# Mutating a nanobody against a Tox-PL-2 domain-containing protein

The target was a Tox-PL-2 domain-containing protein from Cyanophyceae.

Target sequence: MERQEEIWQAVGRITINYPLLECDKCALTVMRWLKKRGIEAKILRLRTKRRSENFVTSDRYGLDESITENGTHYGVEVMGKVFDNLSAEGLSREDWIKDFDCLSGAFVVEELTSL

Starting nanobody, numbered sequentially like the target: EVQLVESGGGLVQPGGSLRLSCAASGFSLGDGYMIGWVRRAPGKGEELVAYILTLSGKTDYADSVKGRFTISADISKNTAYLQMNSLRVEDTAVYYCAKPSDYPADRRTHWGQGTLVTVSS

A model of the two together, with the target as the first chain:
């Protein structure tokens, strides 16, 4: 509840300001905010396995819209929750990955320190 | 239970046309799904050919088929189609209709049985 919950709520207030297709800008802003405060975090990059596979759907956003144009989506993991521009609440890494789908049914998830 | 049944394959000359059908059951295309076509040719891996978001109608295609193939969906018939024009010998493959799992933990893609397209003179 204490500092951890406050940090998560603050990150969620940042992420809701970013429209669809701006997940990279969202992640960068969140990372800068956290780094200024000495809070450890990592960027998660989720992408389809094939270059030609550009559409990804999200259960949080709805199944009739792709949340990306190039098969790639970013989130920021901080204190065990992943945040992105699709919702204000964070998800466990497992639940964050399960939220997405693509035709092949498979993703690559990578940890990054910067974009 | 989700099932996808492909039809419409056959033998065709280069430059010819075929229309493949994917009849869906166990779910409604009207609820909004990603559905598409994958092909496998001898000596090659699987290639995503085309896919569609069934309510919005947004589509994407492999570069190898852009301008020649058109994917569509008819919600009233619960069927997806692949119109293949200007066919080439290199389009020879078994074509599979595919749909990602809706909400299962295993996230396995549903496949049809495949339909053979042979392009040869």
């Amino acid at each position: 509840m204490e500092r951890q919950e406050e940090i998560w709520q603050a990150v969620g207030r940042i992420t809701i300001n970013y429209p669809l297709l701006e997940c990279d800008k969202c992640a960068l802003t969140v990372m800068r905010w956290l780094k200024k405060r000495g809070i450890e975090a990592k960027i998660l990059r989720l992408r389809t396995k094939r270059r030609s596979e550009n559409f990804v759907t999200s259960d949080r956003y709805g199944l009739d819209e792709s949340i990306t144009e190039n098969g790639t989506h970013y989130g920021v993991e901080v204190m065990g929750k992943v945040f992105d521009n699709l919702s204000a609440e964070g998800l466990s890494r497992e639940d964050w990955i399960k939220d997405f789908d693509c035709l092949s049914g498979a993703f690559v998830v990578e940890e990054l320190t910067s974009l | 239970e989700v099932q996808l049944v492909e039809s419409g394959g056959g033998l065709v000359q280069p430059g010819g046309s075929l229309r493949l059908s994917c009849a869906a059951s166990g779910f409604s295309l009207g609820d909004g799904y990603m559905i598409g076509w994958v092909r496998r040719a001898p000596g090659k891996g699987e290639e995503l050919v085309a896919y569609i978001l069934t309510l919005s109608g947004k589509t994407d295609y492999a570069d190898s088929v852009k301008g020649r193939f058109t994917i569509s969906a008819d919600i009233s018939k619960n069927t997806a189609y692949l119109q293949m024009n200007s066919l080439r010998v290199e389009d020879t493959a078994v074509y599979y209709c595919a749909k990602p799992s809706d909400y299962p933990a295993d996230r396995r893609t549903h496949w049809g049985q495949g339909t053979l397209v042979t392009v040869s003179s």

Every structure and binding outcome here came from computation rather than experiment.

## 1. Y51->N

The first candidate, Y51->N in CDR2, was predicted to bind more strongly than the starting nanobody. Tyrosine had hydrogen-bonded to the backbone of target S52 and N54 and rested against target F55 and L103. Asparagine kept only F55, while binder A98 gained contact with L103. The contacts did not readily explain the improvement, though the smaller side chain may have eased crowding. N51 was carried forward.

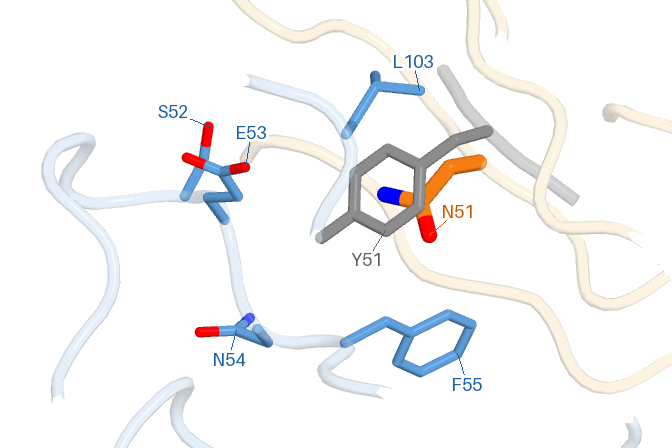
Y51->N, with the old side chain gray, the new one orange, and target S52, N54, F55 and L103 blue. The close-ups each come from a single predicted structure, whose polar contacts are dashed; the text follows the consensus of the predictions, so the two can differ.

## 2. L53->D and P100->K

Together, L53->D in CDR2 and P100->K in CDR3 sharply reduced predicted binding. Leucine had lain against target F55, E65 and S66, and proline against target D101, C102 and L103. The candidate could not be docked reliably. A carboxylate beside E65 was a plausible problem, but this pair alone could not assign blame.

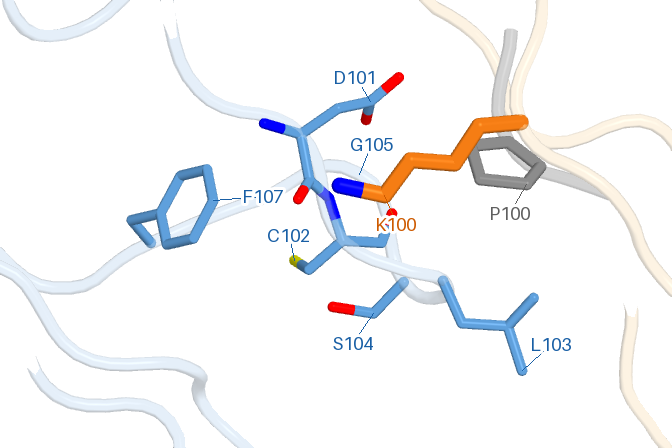
P100->K overlaid on the earlier pose, near target D101, C102 and L103.

## 3. K58->E

The computed effect of K58->E in CDR2 was strongly unfavorable for binding. Lysine had formed a salt bridge with target E65. Reversing the charge probably turned attraction into repulsion, although no trustworthy complex emerged to confirm that.

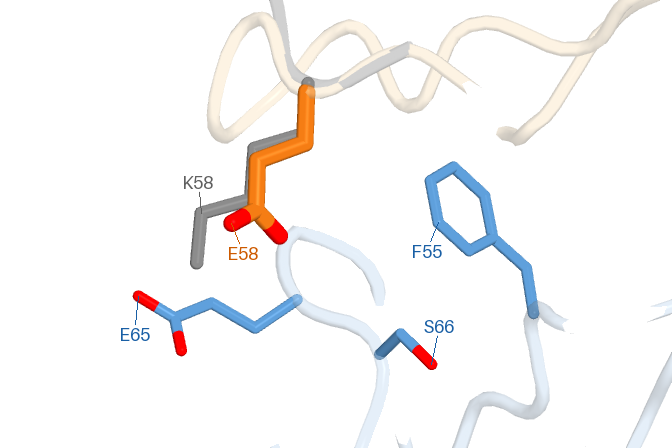
K58->E overlaid on the earlier pose, near target F55, E65 and S66.

## 4. L53->V and R107->Q

With L53->V in CDR2 and R107->Q in CDR3, the nanobody was expected to bind far less strongly than the best design so far. Leucine had covered target F55, E65 and S66, and arginine had touched target G105. Both replacements were shorter and may have fallen short of those partners, but their placement was uncertain and their effects inseparable.

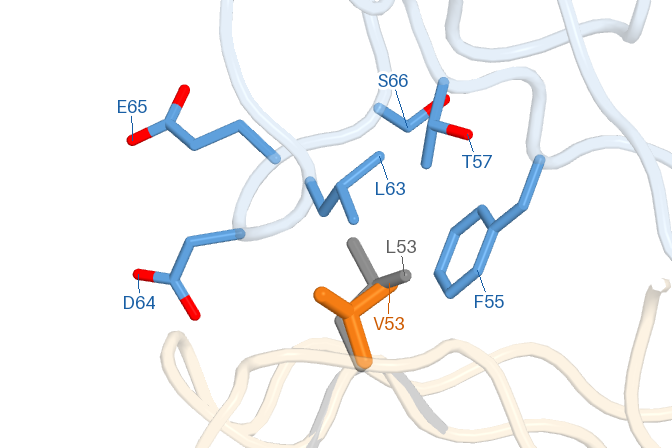
L53->V overlaid on the earlier pose, near target F55, E65 and S66.

## 5. Y103->S and T109->I

In CDR3, Y103->S and T109->I left predicted binding about unchanged. Neither residue at binder position 103 held a steady contact. Isoleucine, lacking a hydroxyl, traded threonine's hydrogen bonds to the backbone of target L103 and S104 for packing against target L103 and G105, possibly an even exchange. Neither mutation was kept.

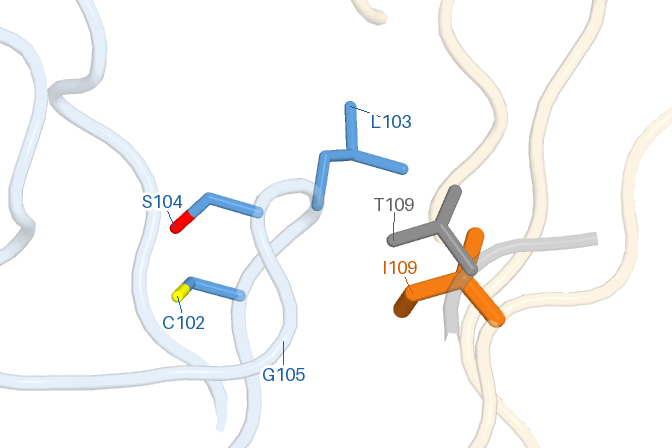
T109->I beside target L103, S104 and G105.

## 6. L53->Y

For L53->Y in CDR2, the modelled effect on binding was highly unfavorable. Leucine had fitted against target F55, E65 and S66, whereas tyrosine gave no dependable arrangement. This single mutation suggested that the spot had too little room for a rigid aromatic ring.

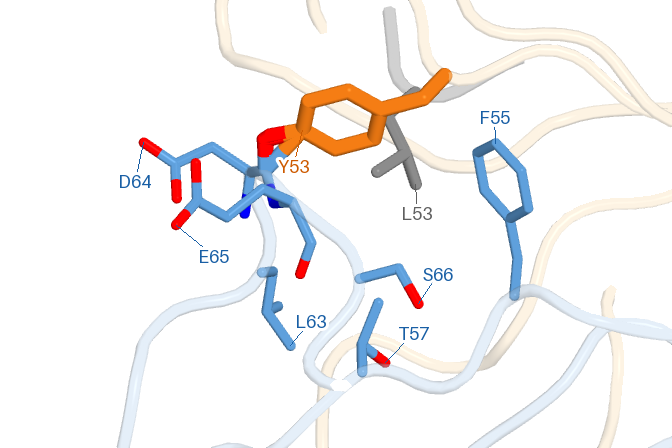
L53->Y beside target F55, E65 and S66.

## 7. N51->W and S56->H

The CDR2 candidate carrying N51->W and S56->H was predicted to bind much more weakly than the best design so far. Asparagine had touched target F55, and serine had hydrogen-bonded to the backbone of target D64. Either larger ring could have crowded the interface, but there was no credible complex to check.

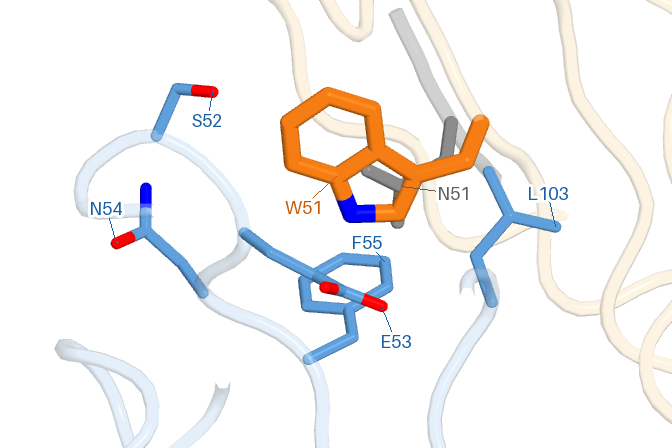
N51->W beside target N54, F55 and L103.

## 8. M34->Y

In CDR1, M34->Y greatly reduced computed binding. Methionine had nestled among target F55, C102 and L103, and the mutant found no convincing placement. A flexible hydrophobic chain can bend around its neighbors, which the broader, stiffer tyrosine probably could not.

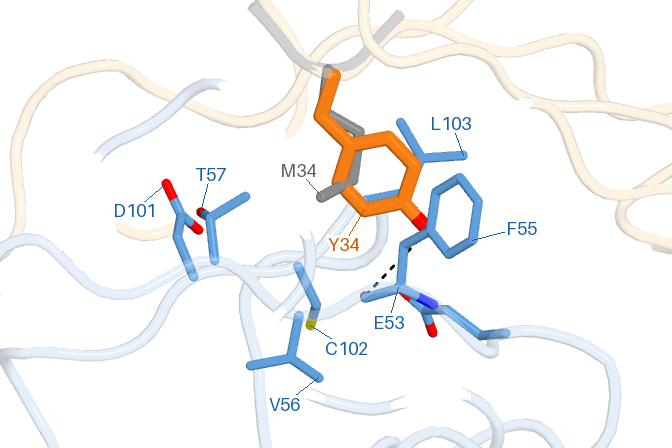
M34->Y beside target F55, C102 and L103.

## 9. K58->F and T109->F

Pairing K58->F in CDR2 with T109->F in CDR3 was very unfavorable for predicted binding. Phenylalanine could supply neither lysine's salt bridge to target E65 nor threonine's hydrogen bonds to the backbone of target L103 and S104. Lost polarity or added bulk at either site might have mattered, but the binding geometry stayed unresolved.

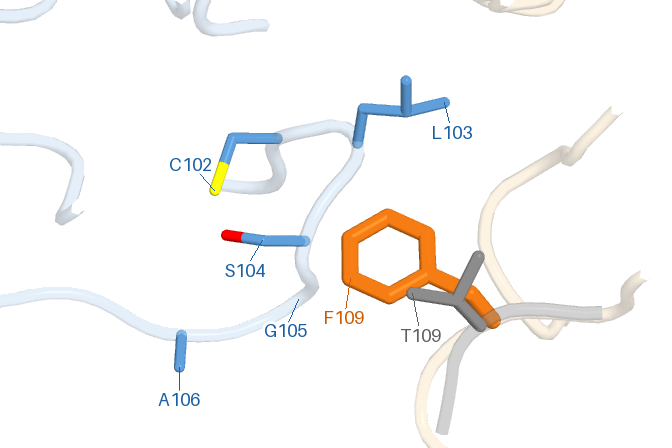
T109->F overlaid on the earlier pose, near target L103, S104 and G105.

## 10. P100->K

With P100->K alone in CDR3, the nanobody was predicted to bind more strongly than the best design so far. Lysine preserved proline's packing against target D101, C102 and L103 and added a salt bridge to D101. Its hydrocarbon stem and charged tip apparently suited this partly greasy, partly acidic patch. Binder R107 also gained a salt bridge with target D59.

K100 was carried forward, and the result pointed to L53->D as the likely problem in candidate 2.

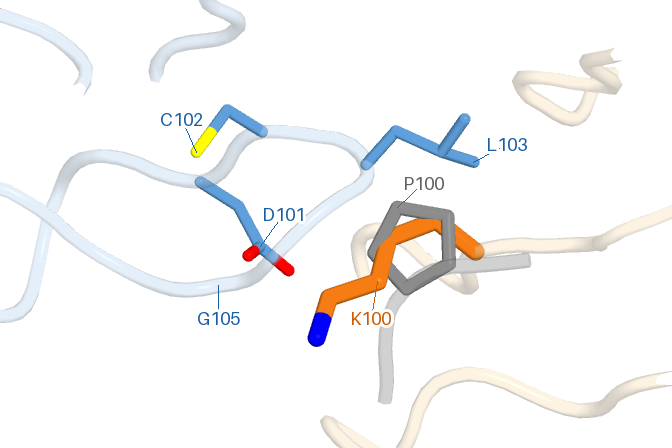
P100->K beside target D101, C102 and L103.

## 11. K100->Y

At the same CDR3 position, K100->Y cut modelled binding drastically. Tyrosine could not form the salt bridge with target D101, and the candidate did not dock convincingly. Since uncharged proline had been tolerated, the ring's bulk probably mattered beyond the lost charge.

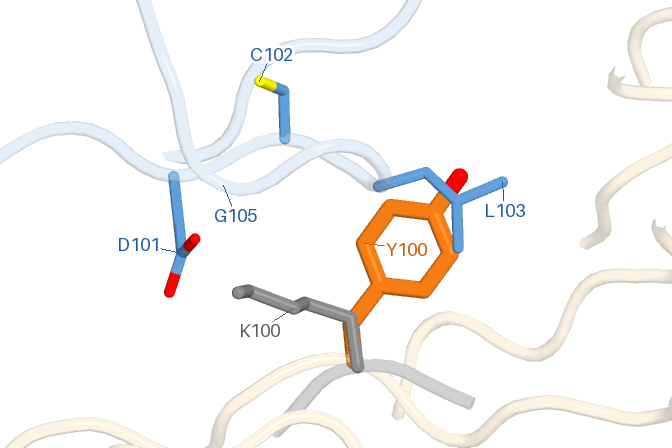
K100->Y beside target D101, C102 and L103.

## 12. A98->V and Y103->V

The predicted effect of A98->V with Y103->V, both in CDR3, was neutral for binding. Binder V98 touched target L103 as alanine had, while binder V103 only grazed target L63. New hydrogen bonds elsewhere may have offset losses that included the salt bridge from binder E46 to target R50. The pair was not retained.

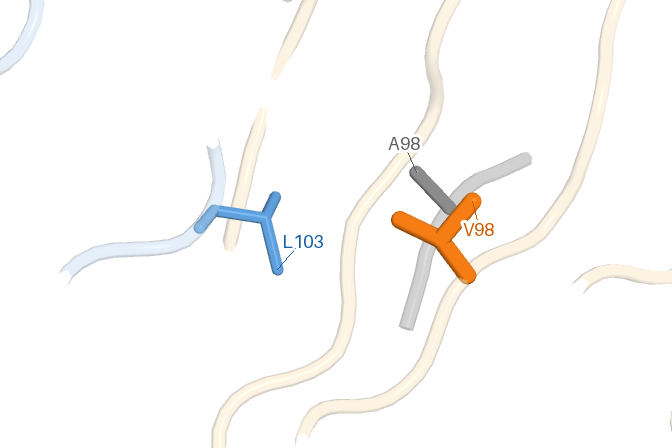
A98->V beside target L103.

## 13. M34->V

The CDR1 candidate M34->V was expected to bind less strongly than the best design so far. Methionine had pressed against target F55 and L103, but valine merely brushed target T57 and L103. Together with the tyrosine result, this suggested that the position needed both reach and flexibility.

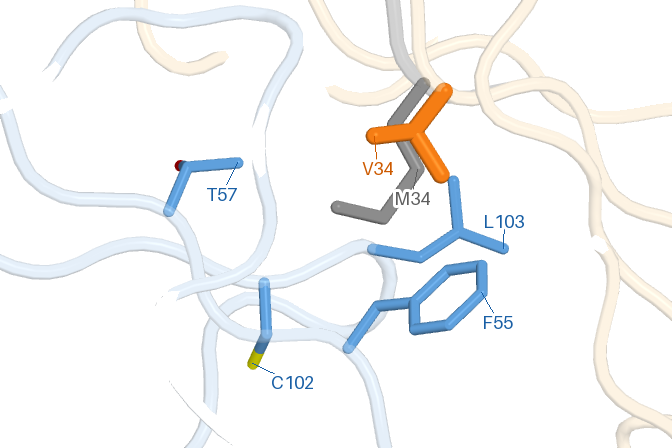
M34->V beside target F55, T57 and L103.

## 14. K58->W

In CDR2, K58->W reduced predicted binding. In the best design so far, lysine lay against target F55. Tryptophan kept that contact and added target S66, while binder L48 lost target L103. The large ring may have shifted the neighboring fit, though the contacts offered no clear explanation.

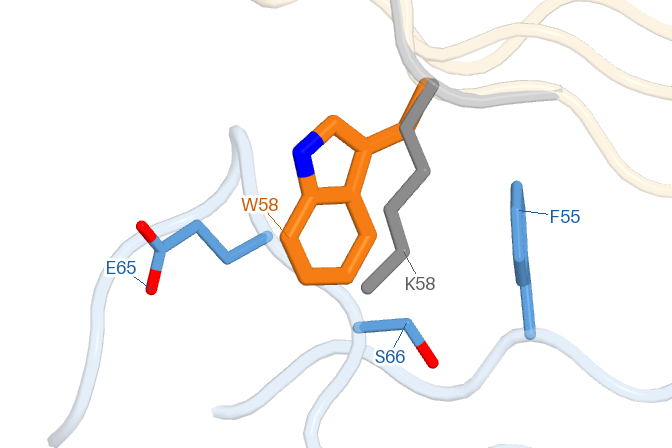
K58->W beside target F55, E65 and S66.

## 15. Y103->S and R107->K

The CDR3 pair Y103->S and R107->K came out neutral for computed binding. Binder position 103 again had no steady partner. Lysine kept arginine's salt bridge to target D59, hydrogen bond to the backbone of target K98 and packing against target D101, but lost the salt bridge to D101. Either positive side chain seemed adequate, and neither mutation was adopted.

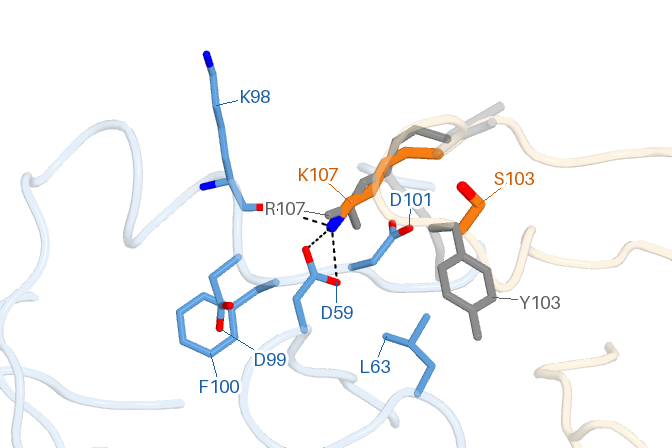
R107->K and Y103->S with target D59, L63, K98 and D101.

## 16. Y103->A

With Y103->A in CDR3, the nanobody was predicted to bind about as strongly as the best design so far. Neither side chain engaged the target consistently, which probably explained why removing the ring mattered so little. Tyrosine stayed.

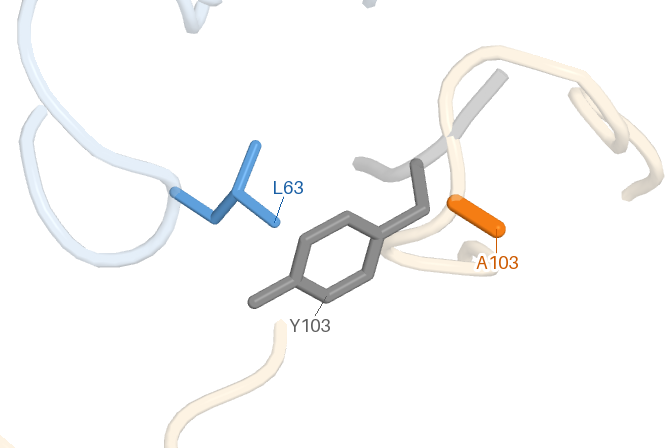
Y103->A with target L63.

## 17. L55->Y and S56->N

In CDR2, L55->Y and S56->N together boosted predicted binding. Tyrosine kept the packing against target D64 and reached target L63, although leucine's backbone hydrogen bond to D64 was lost. Serine had hydrogen-bonded to D64, and asparagine bonded to that residue's backbone.

Binder Y33 also gained packing against target T57 and L63, and binder M34 against T57, while some contacts with target F55 and L103 disappeared. Better coverage around T57 and L63 may have helped, but neither mutation could be credited alone. Both were carried forward.

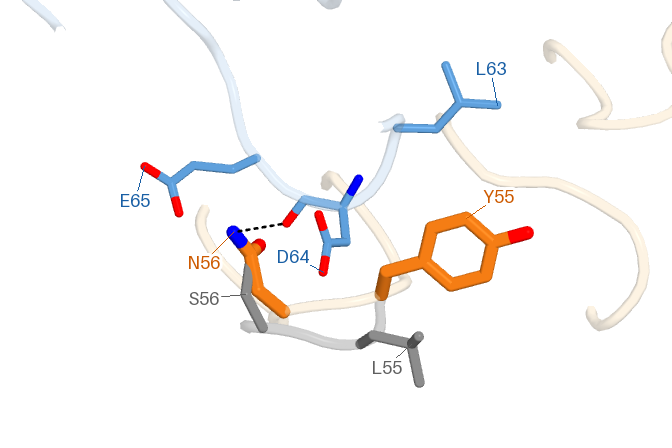
L55->Y and S56->N beside target L63, D64 and E65.

## 18. Y33->V and D102->M

The modelled effect of Y33->V in CDR1 with D102->M in CDR3 was unfavorable for binding. Tyrosine had covered target T57 and L63 and hydrogen-bonded to target D101, whereas valine held no lasting contact. Methionine reached T57 and L63, where aspartate had only skimmed L63. That apparently did not compensate for the missing tyrosine and lost framework hydrogen bonds to target R51 and S52, though neither mutation was tested alone.

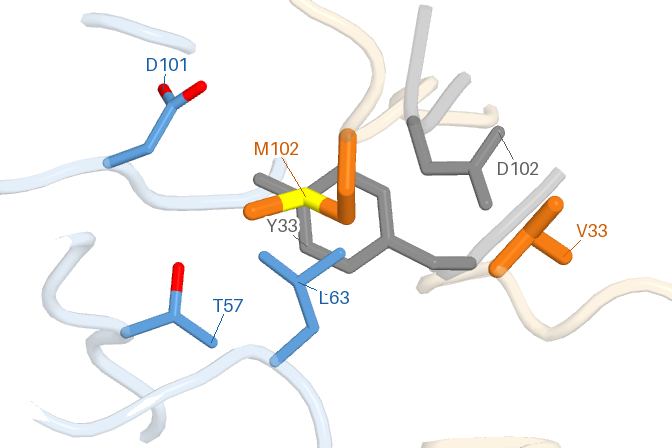
Y33->V and D102->M with target T57, L63 and D101.

## The final design and what the predictions favored

Candidate 17 was the best overall. It carried Y51->N, L55->Y, S56->N and P100->K and was predicted to bind far better than the start.

Final sequence: EVQLVESGGGLVQPGGSLRLSCAASGFSLGDGYMIGWVRRAPGKGEELVANILTYNGKTDYADSVKGRFTISADISKNTAYLQMNSLRVEDTAVYYCAKKSDYPADRRTHWGQGTLVTVSS

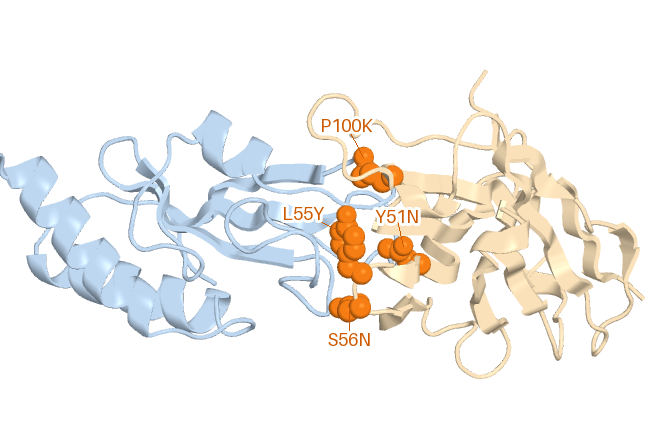
The final complex, with the target pale blue, the binder pale orange and the mutated side chains as orange spheres.

The predictions favored closely fitted packing on the target's loops, with flexible binder M34 and compact N51 near target L103, and binder L53 and K58 against target F55. Binder tyrosines Y33 and Y55 covered target L63, though their individual contributions were not isolated.

Around that core, they favored complementary polar groups: binder K100 facing target D101, a positive residue at binder 107 facing target D59, and binder N56 bonding to target D64. Framework E46 and E47 paired with target R50 and R51, and binder D60 bonded to target N54, but these were never varied. Binder position 103 tolerated every smaller residue tried.

The predictions argued against tyrosine at binder positions 34, 53 and 100, valine at 34, glutamate or tryptophan at 58, and probably aspartate at 53 or bulky rings at 51.